Designing a minibinder against the sensor domain of a DeoR-like repressor

The binder covers a largely hydrophobic surface of strands and flanking helices, rimmed by polar and charged residues, on the DeoR-like transcriptional repressor C-terminal sensor domain-containing protein from Sphingobacterium sp. The 71-residue binder has three helices and a short strand near its C-terminus. All structures and binding changes here are computational predictions, not observations.

Target: MVTHSLPIANILANLPNISLIFAGGAFCKSSLTMQGQQTISTFEEIYADVSFIGVCSLDPYRGLTARTREETAIKRVLCQNSMNIVAATTSNKLDTLASFLTCRASDISYLITEKDPSDRILQPYVEQGITIL

Starting binder: DDDDDDDDEDAREDIGAVLEFARALRRNPHSKDAFPSLSDATRRRLRRALIRYAQQFDDDDGDDMTLPIVL

Predicted structure:
């Protein structure tokens, strides 16, 4: 497993049967993640069967967007280098936009929110080809 | 949340569900059947873990955490 998140890396480090790659870089205290070019380069070398990402802003027509270039750069590499993308979010992030384009909504394979999967607010995302979990 | 011993057991089960889903995707990389092929308990665990993650960072001042899991 590969992560740039300190909390996730700590969980994985304490599990006996899991290989961990902790992507290094400059530590961002607000997100508890490593960021910067060194972190990006680590993810550029990896092709993932699945990546789980958080959402800053997601819109069914305008895609996944983020507030900082640093977050956007890492998420772009994950979207490009993963067979499947699982986006996890609270529903208040849906139908919103931030400043930097990360990927298209159709690049997301699975979406999970606190809403029931049949909730009508999710229908435009289903129409983009996203499977609701 | 990092000072509770129950978190380690929950983390093992959460990661176990993530790994099971990733194995299902590897077997069927272009199939939408990977998630439905999981047991009901595994699907509920995975859904709960990912929603908890998302709710933990539901803050305009907080950055979204990236949880890249490569298998």
């Amino acid at each position: 497993m590969v992560t740039h998140s300190l909390p996730i890396a700590n969980i994985l480090a304490n599990l006996p049967n899991i290989s961990l790659i902790f992507a290094g870089g400059a530590f961002c205290k607000s997100s508890l993640t490593m960021q910067g070019q060194q972190t990006i380069s680590t993810f550029e070398e990896i092709y993932a069967d699945v990546s789980f990402i958080g959402v800053c802003s997601l819109d069914p027509y305008r895609g996944l967007t983020a507030r900082t270039r640093e977050e956007t750069a890492i998420k772009r590499v994950l979207c490009q280098n993963s067979m499947n993308i699982v986006a996890a979010t609270t529903s208040n992030k849906l139908d919103t936009l931030a400043s930097f384009l990360t990927c298209r909504a159709s690049d997301i394979s699975y979406l999970i929110t606190e809403k029931d999967p049949s909730d009508r607010i999710l229908q435009p995302y289903v129409e983009q080809g996203i499977t609701i979990l | 949340d990092d000072d509770d011993d129950d978190d380690d057991e929950d983390a093992r089960e959460d990661i176990g569900a993530v790994l099971e889903f990733a194995r299902a995707l590897r077997r069927n990389p272009h199939s939408k059947d990977a998630f439905p092929s999981l047991s009901d308990a595994t699907r509920r665990r995975l859904r709960r873990a990912l929603i908890r993650y998302a709710q933990q960072f539901d803050d305009d001042d907080g950055d979204d955490m990236t949880l890249p899991i490569v298998l």

Mutations are always in the binder. Each variant is made from and compared with the running best, initially the starting binder.

1. What does F35M/A54Q/Q55E/T66V do? The original residues touch target L133, A88/T89, T90 and H4, respectively. Prediction: The modelled interaction gets weaker. M35 adds target Y110, but Q54 loses target A88, E55 only grazes target T90, and V66 trades target H4 for L78. No single mutation can be blamed.

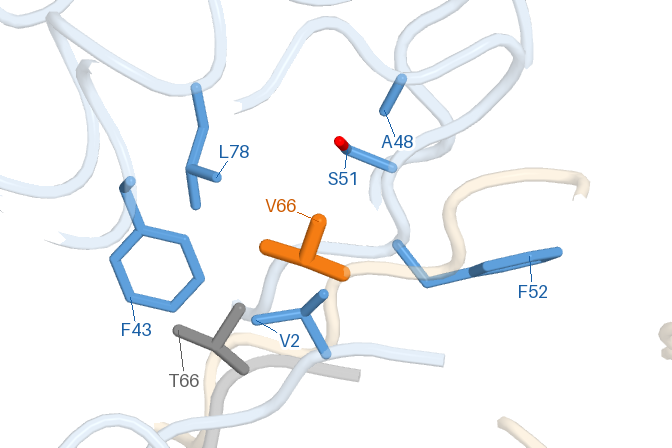
T66V near target F43 and L78, with the old binder overlaid on the new pose; old side chains are gray, new ones orange and target residues blue. Throughout, dashed lines are the polar contacts of just the one model drawn; the text follows the consensus of the predictions, so the two can differ.

2. Binder P68, in the strand, rests against target H4, F43 and L78. How does P68G fare? Prediction: It ranks higher and becomes the running best. G68 forms a backbone hydrogen bond with target V2, and binder T66 gains hydrogen bonds to target T3 and H4. Proline lacks an amide hydrogen, so replacing it probably lets the strand pair more fully.

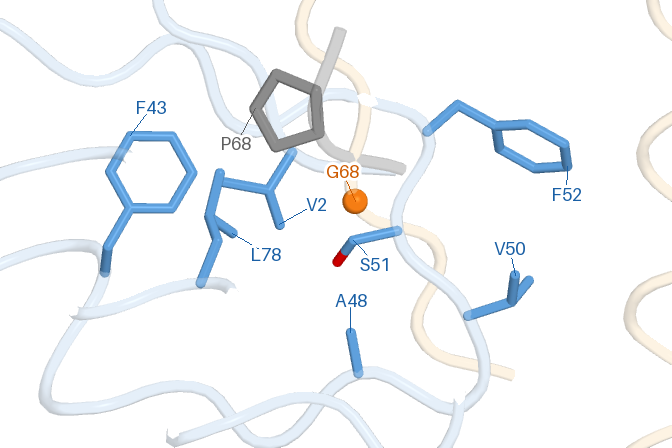
P68G with target V2, F43 and L78.

3. What follows from A11Y/L50M/D61Y/I69V? In the helices, A11 grazes target I11 and L15, L50 touches target F52 and I112, and D61's backbone bonds to target R67. In the strand, I69 contacts target M1, V50 and F52. Prediction: The set is expected to enhance affinity and is carried forward. Y11 lies against target I11 and Y61 against target S30, while M50 keeps its partners. V69 loses target F52 but keeps its backbone bonds to target D49 and V50. Added aromatic packing may help, though no mutation is isolated.

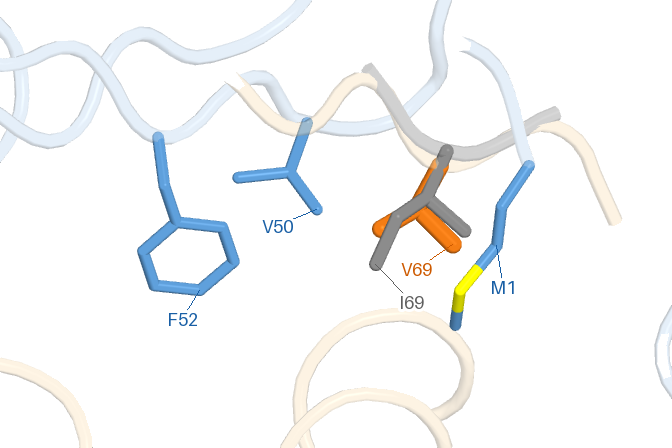
I69V with target M1, V50 and F52.

4. How does Y11F/L25D/L67Y/L71H compare? Y11 touches target I11, L25 target V50, N84 and Y110, L67 target M1 and I8, and L71 target D49. Prediction: It ranks far lower. D25 hydrogen-bonds to target N84 but abandons V50 and Y110, and Y67 loses target M1 while meeting T3 and F52. F11 and H71 keep their partners. A charge in place of hydrophobic packing at 25 is one plausible cause.

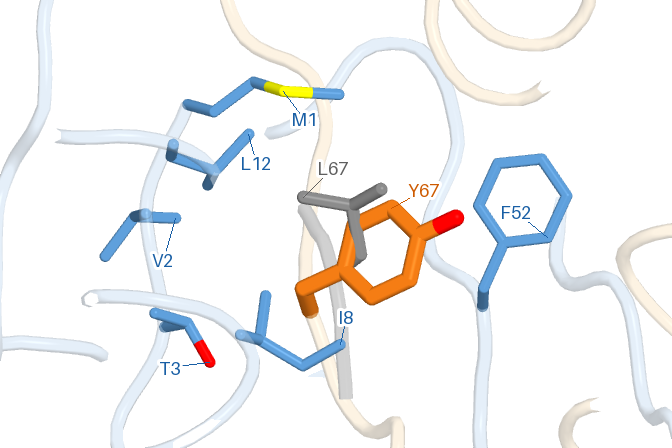
L67Y with target M1, T3, I8 and F52.

5. What about F35M/M50H/D63E/G68F? F35 touches target L133, M50 target F52 and I112, D63 forms a salt bridge with target K75, and G68 pairs with target V2. Prediction: The modelled interaction gets much weaker, despite new contacts. F68 reaches target F43, I46 and L78, and E63 bridges to target R67 and K93. H50 leaves target F52 and bonds to the backbone of T89 and I112. Burying a polar histidine or crowding the strand could be responsible.

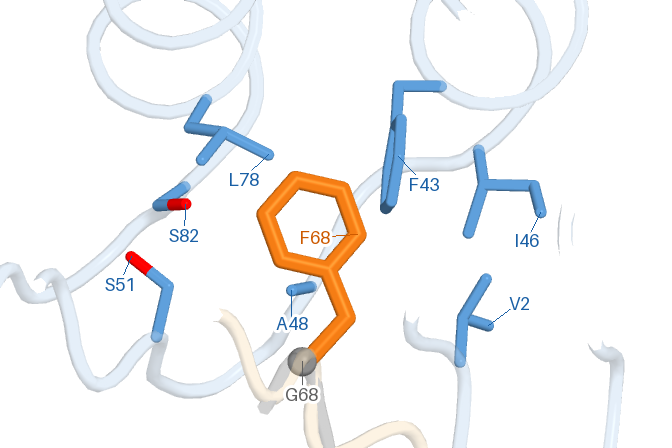
G68F with target V2, F43, I46 and L78.

6. How does L25Y/D63W/T66L/V70M rank? L25 sits on target V50, N84 and Y110, D63 pairs with target K75, T66 hydrogen-bonds to target H4, and V70 touches target A48. Prediction: It ranks far lower. Y25 loses target Y110, L66 exchanges the bond to target H4 for packing on F43 and L78, and M70 shifts to target V2 and I46. W63 moves onto target P7 and I8, which binder F57 vacates. Together, the larger side chains may disturb existing packing.

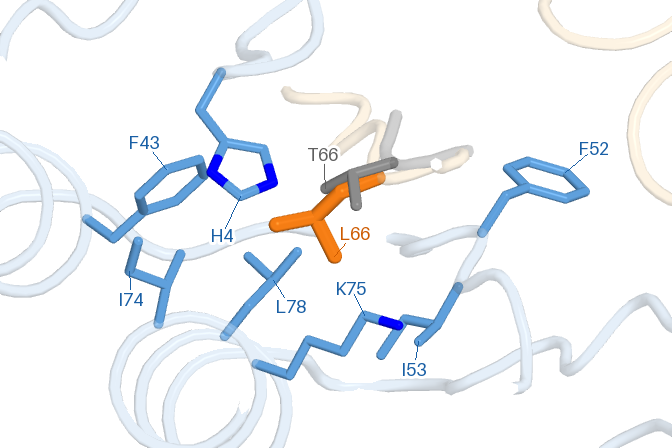
T66L with target H4, F43, K75 and L78.

7. Binder loop residue D63 lies near both target K75 and the like-charged E71. What does D63L do? Prediction: The ranking is about the same, so D63 stays. L63 settles against target S31 and L32. Losing both an attraction and a repulsion may roughly balance out.

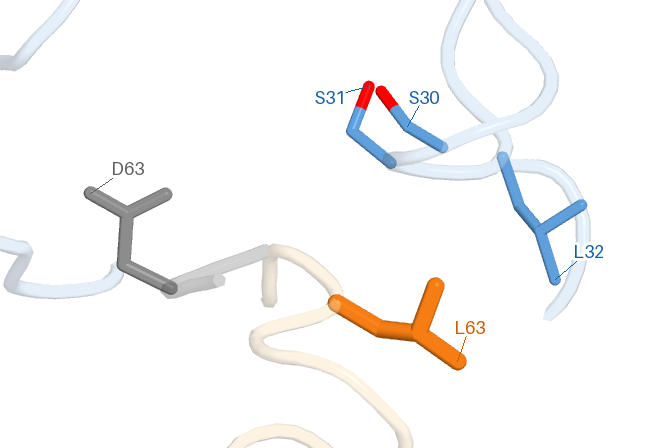
D63L near target S30, S31 and L32, with the old binder overlaid on the new pose.

8. Binder D1, at the N-terminus, has no stable contact with the target. What does D1Q do? Prediction: The modelled interaction is essentially unchanged, and D1 stays. Q1 makes no lasting contact either, which likely explains the result.

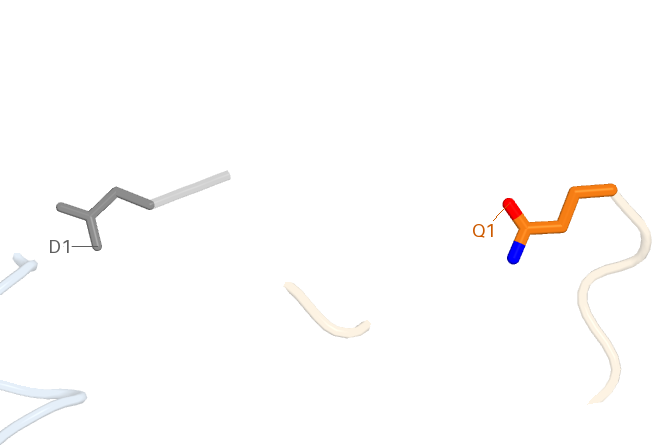
D1Q, with the old binder overlaid on the new pose and no target residue close enough to draw.

9. Binder L46, in the third helix, touches target F52. What happens with L46E? Prediction: It is expected to reduce affinity sharply. The complex cannot be placed with confidence, so new contacts are unknown. A carboxylate probably suits this hydrophobic site poorly and might also unsettle the binder's fold.

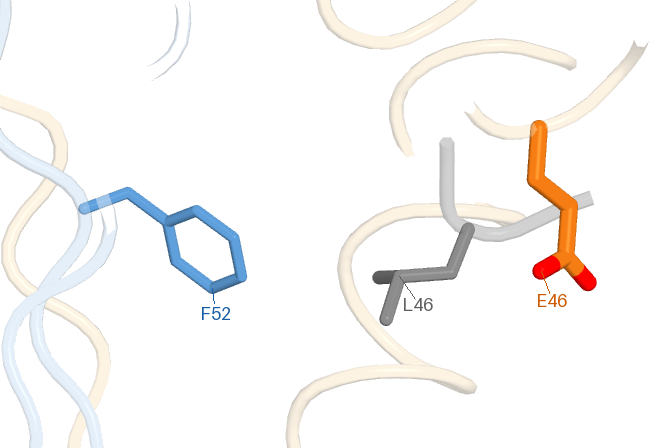
L46E with target F52.

10. The binder's last residue, L71, touches target D49 and bonds to it through its backbone. How does L71I fare? Prediction: It ranks about level and is not kept. I71 preserves both contacts, as is reasonable for a similar side chain on the same backbone.

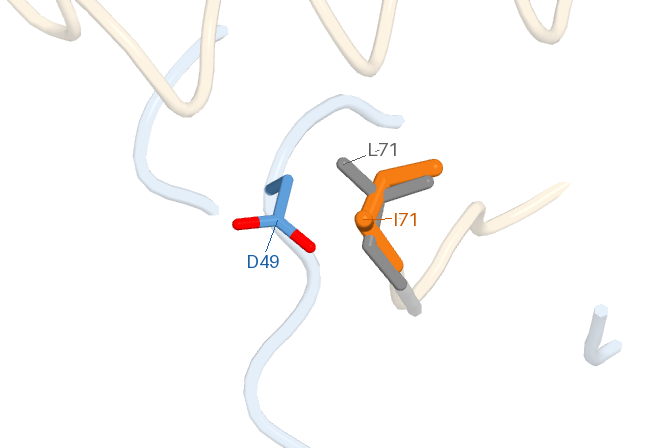
L71I with target D49.

11. Binder M65, just before the strand, touches target F52 and A88 and pairs with the backbone of target G54. What does M65W do? Prediction: The modelled interaction gets stronger, giving a new running best. W65 retains those contacts and adds packing on target I8, I53 and G54. The broad indole ring probably fills this hydrophobic pocket better. Nearby, binder Y61 gains target P7 and L32.

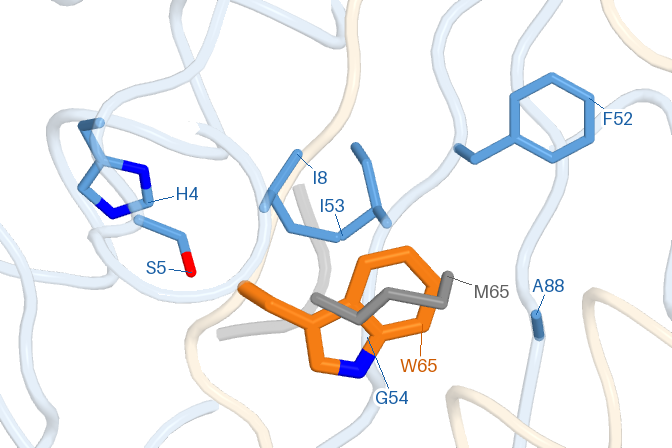
M65W with target I8, F52, I53, G54 and A88.

12. What results from F21L/A22I/R26H/L71K? F21 touches target F52, Y110 and L133, A22 grazes target V50, R26 forms a salt bridge with target D49, and L71 also contacts D49. Prediction: A large drop in affinity is expected. L21 keeps only target F52, and H26 has no lasting partner. I22 merely brushes target M1, while K71 retains target D49. Losing the aromatic packing, the salt bridge or both may explain the drop.

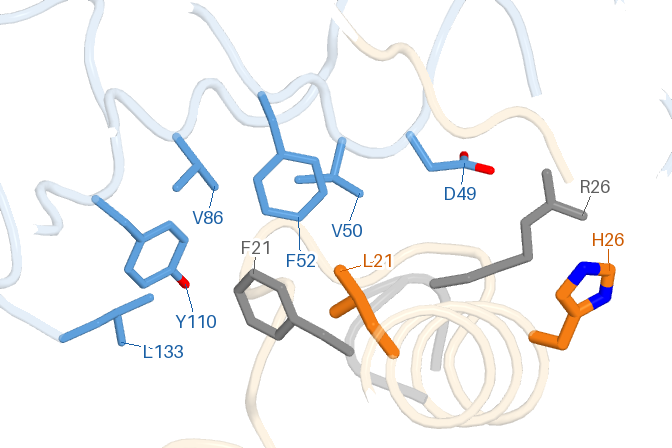
F21L and R26H with target D49, F52, Y110 and L133.

13. Binder T66 hydrogen-bonds to target T3 and H4 and touches target K75 and L78. What does T66V do on its own? Prediction: The ranking hardly moves, so T66 stays. V66 loses the bond to target H4, keeps the backbone bond to T3 and adds target F43 and I53. Extra packing may offset the missing hydroxyl.

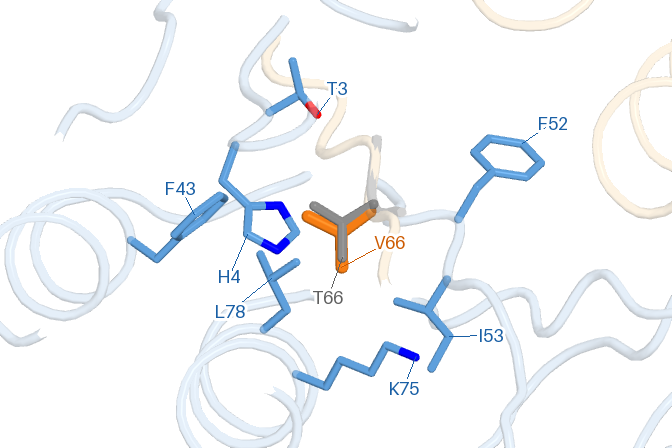
T66V with target T3, H4, F43, I53 and L78.

14. Binder L19, in the first helix, touches target M1. How does L19R compare? Prediction: Expected affinity is about the same, and L19 stays. R19 contacts target M1 and I18, so arginine's long aliphatic stem may stand in for leucine.

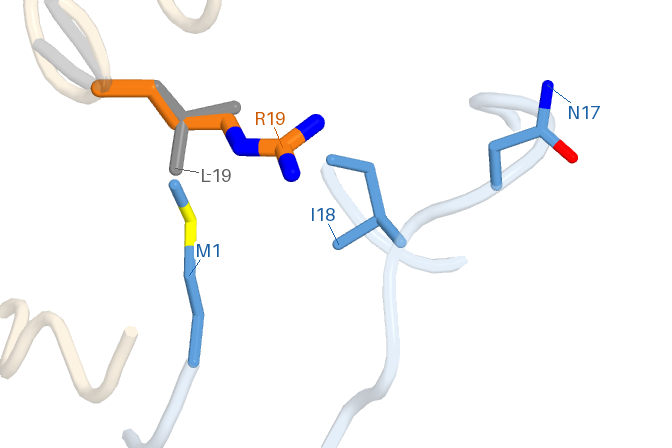
L19R with target M1, N17 and I18.

15. What does D8L/L19R/Y61F/V70L do? D8 grazes target L15, L19 touches target M1, Y61 target P7 and L32, and V70 target A48. Prediction: It ranks about level and is not carried forward. L8 meets target N14, R19 adds target I18, F61 adds target S31, and L70 adds target V2 and I46. The contacts do not explain why nothing is gained.

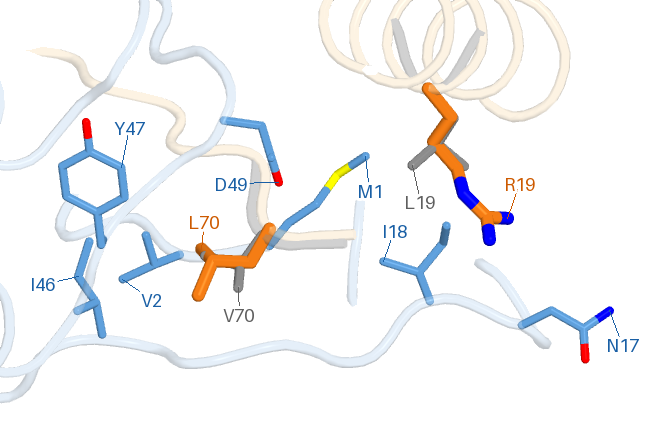
V70L and L19R with target M1, V2, I18 and I46.

16. Binder L25, in the first helix, lies on target V50, N84 and Y110. What does L25A do? Prediction: The modelled interaction gets weaker. A25 barely reaches this patch. Together with the variants carrying aspartate or tyrosine here, this suggests the site suits a medium-sized hydrophobic side chain.

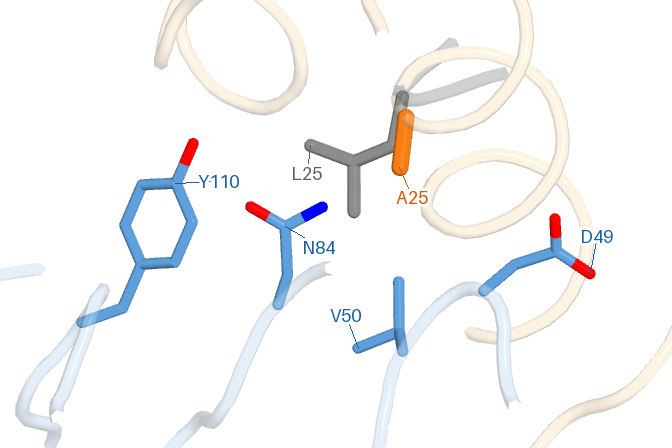
L25A with target D49, V50, N84 and Y110.

17. How does A54N/Y61L/D63M/D64Y fare? A54 touches target T89, Y61 target P7 and L32, D63 now bridges to target R67 and K93, and D64 lies against target S31 and E71. Prediction: It ranks lower. N54 bonds to the backbone of target A88 and Y64 keeps target S31 and E71, but L61 only grazes target S30 and M63 has no stable contact. Lost ring packing and salt bridges are possible causes.

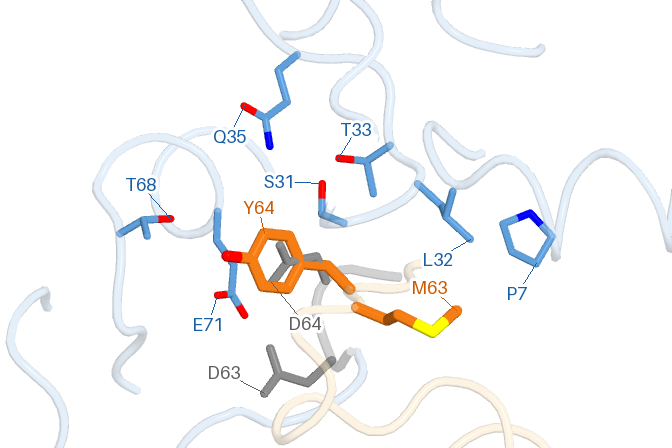
D63M and D64Y near target S31, L32 and E71, with the old binder overlaid on the new pose.

The overall best is variant 11, carrying A11Y/L50M/D61Y/M65W/P68G/I69V. It ranks far higher than the start, and its predicted interface is confident.

Final binder: DDDDDDDDEDYREDIGAVLEFARALRRNPHSKDAFPSLSDATRRRLRRAMIRYAQQFDDDYGDDWTLGVVL

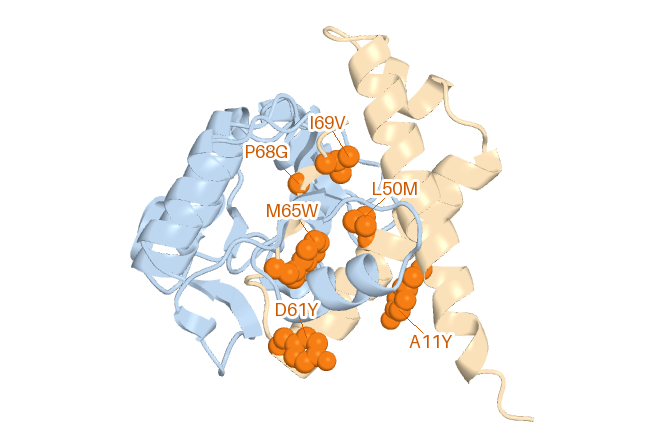
The final complex, with the target pale blue, the binder pale orange and side chains that differ from the start as orange spheres.

The predictions favor a binder strand whose backbone pairs with target V2, T3, D49, V50, F52 and G54, with glycine rather than proline at binder position 68 and tryptophan at 65. They also favor hydrophobic cover around target F52, supplied by binder V18, F21, L46 and M50, and leucine at 25 against target V50 and Y110. Tyrosines at binder 11 and 61 and the salt bridge from binder R26 to target D49 are supported only by grouped mutations. Binder positions 1, 19, 66 and 71 tolerate the single mutations tried, as does 63 before W65 is introduced. The clearest things to avoid are a negative charge at binder 46 and shrinking binder 25 to alanine; combinations with histidine at 50, phenylalanine at 68 or leucine at 21 are also disfavored.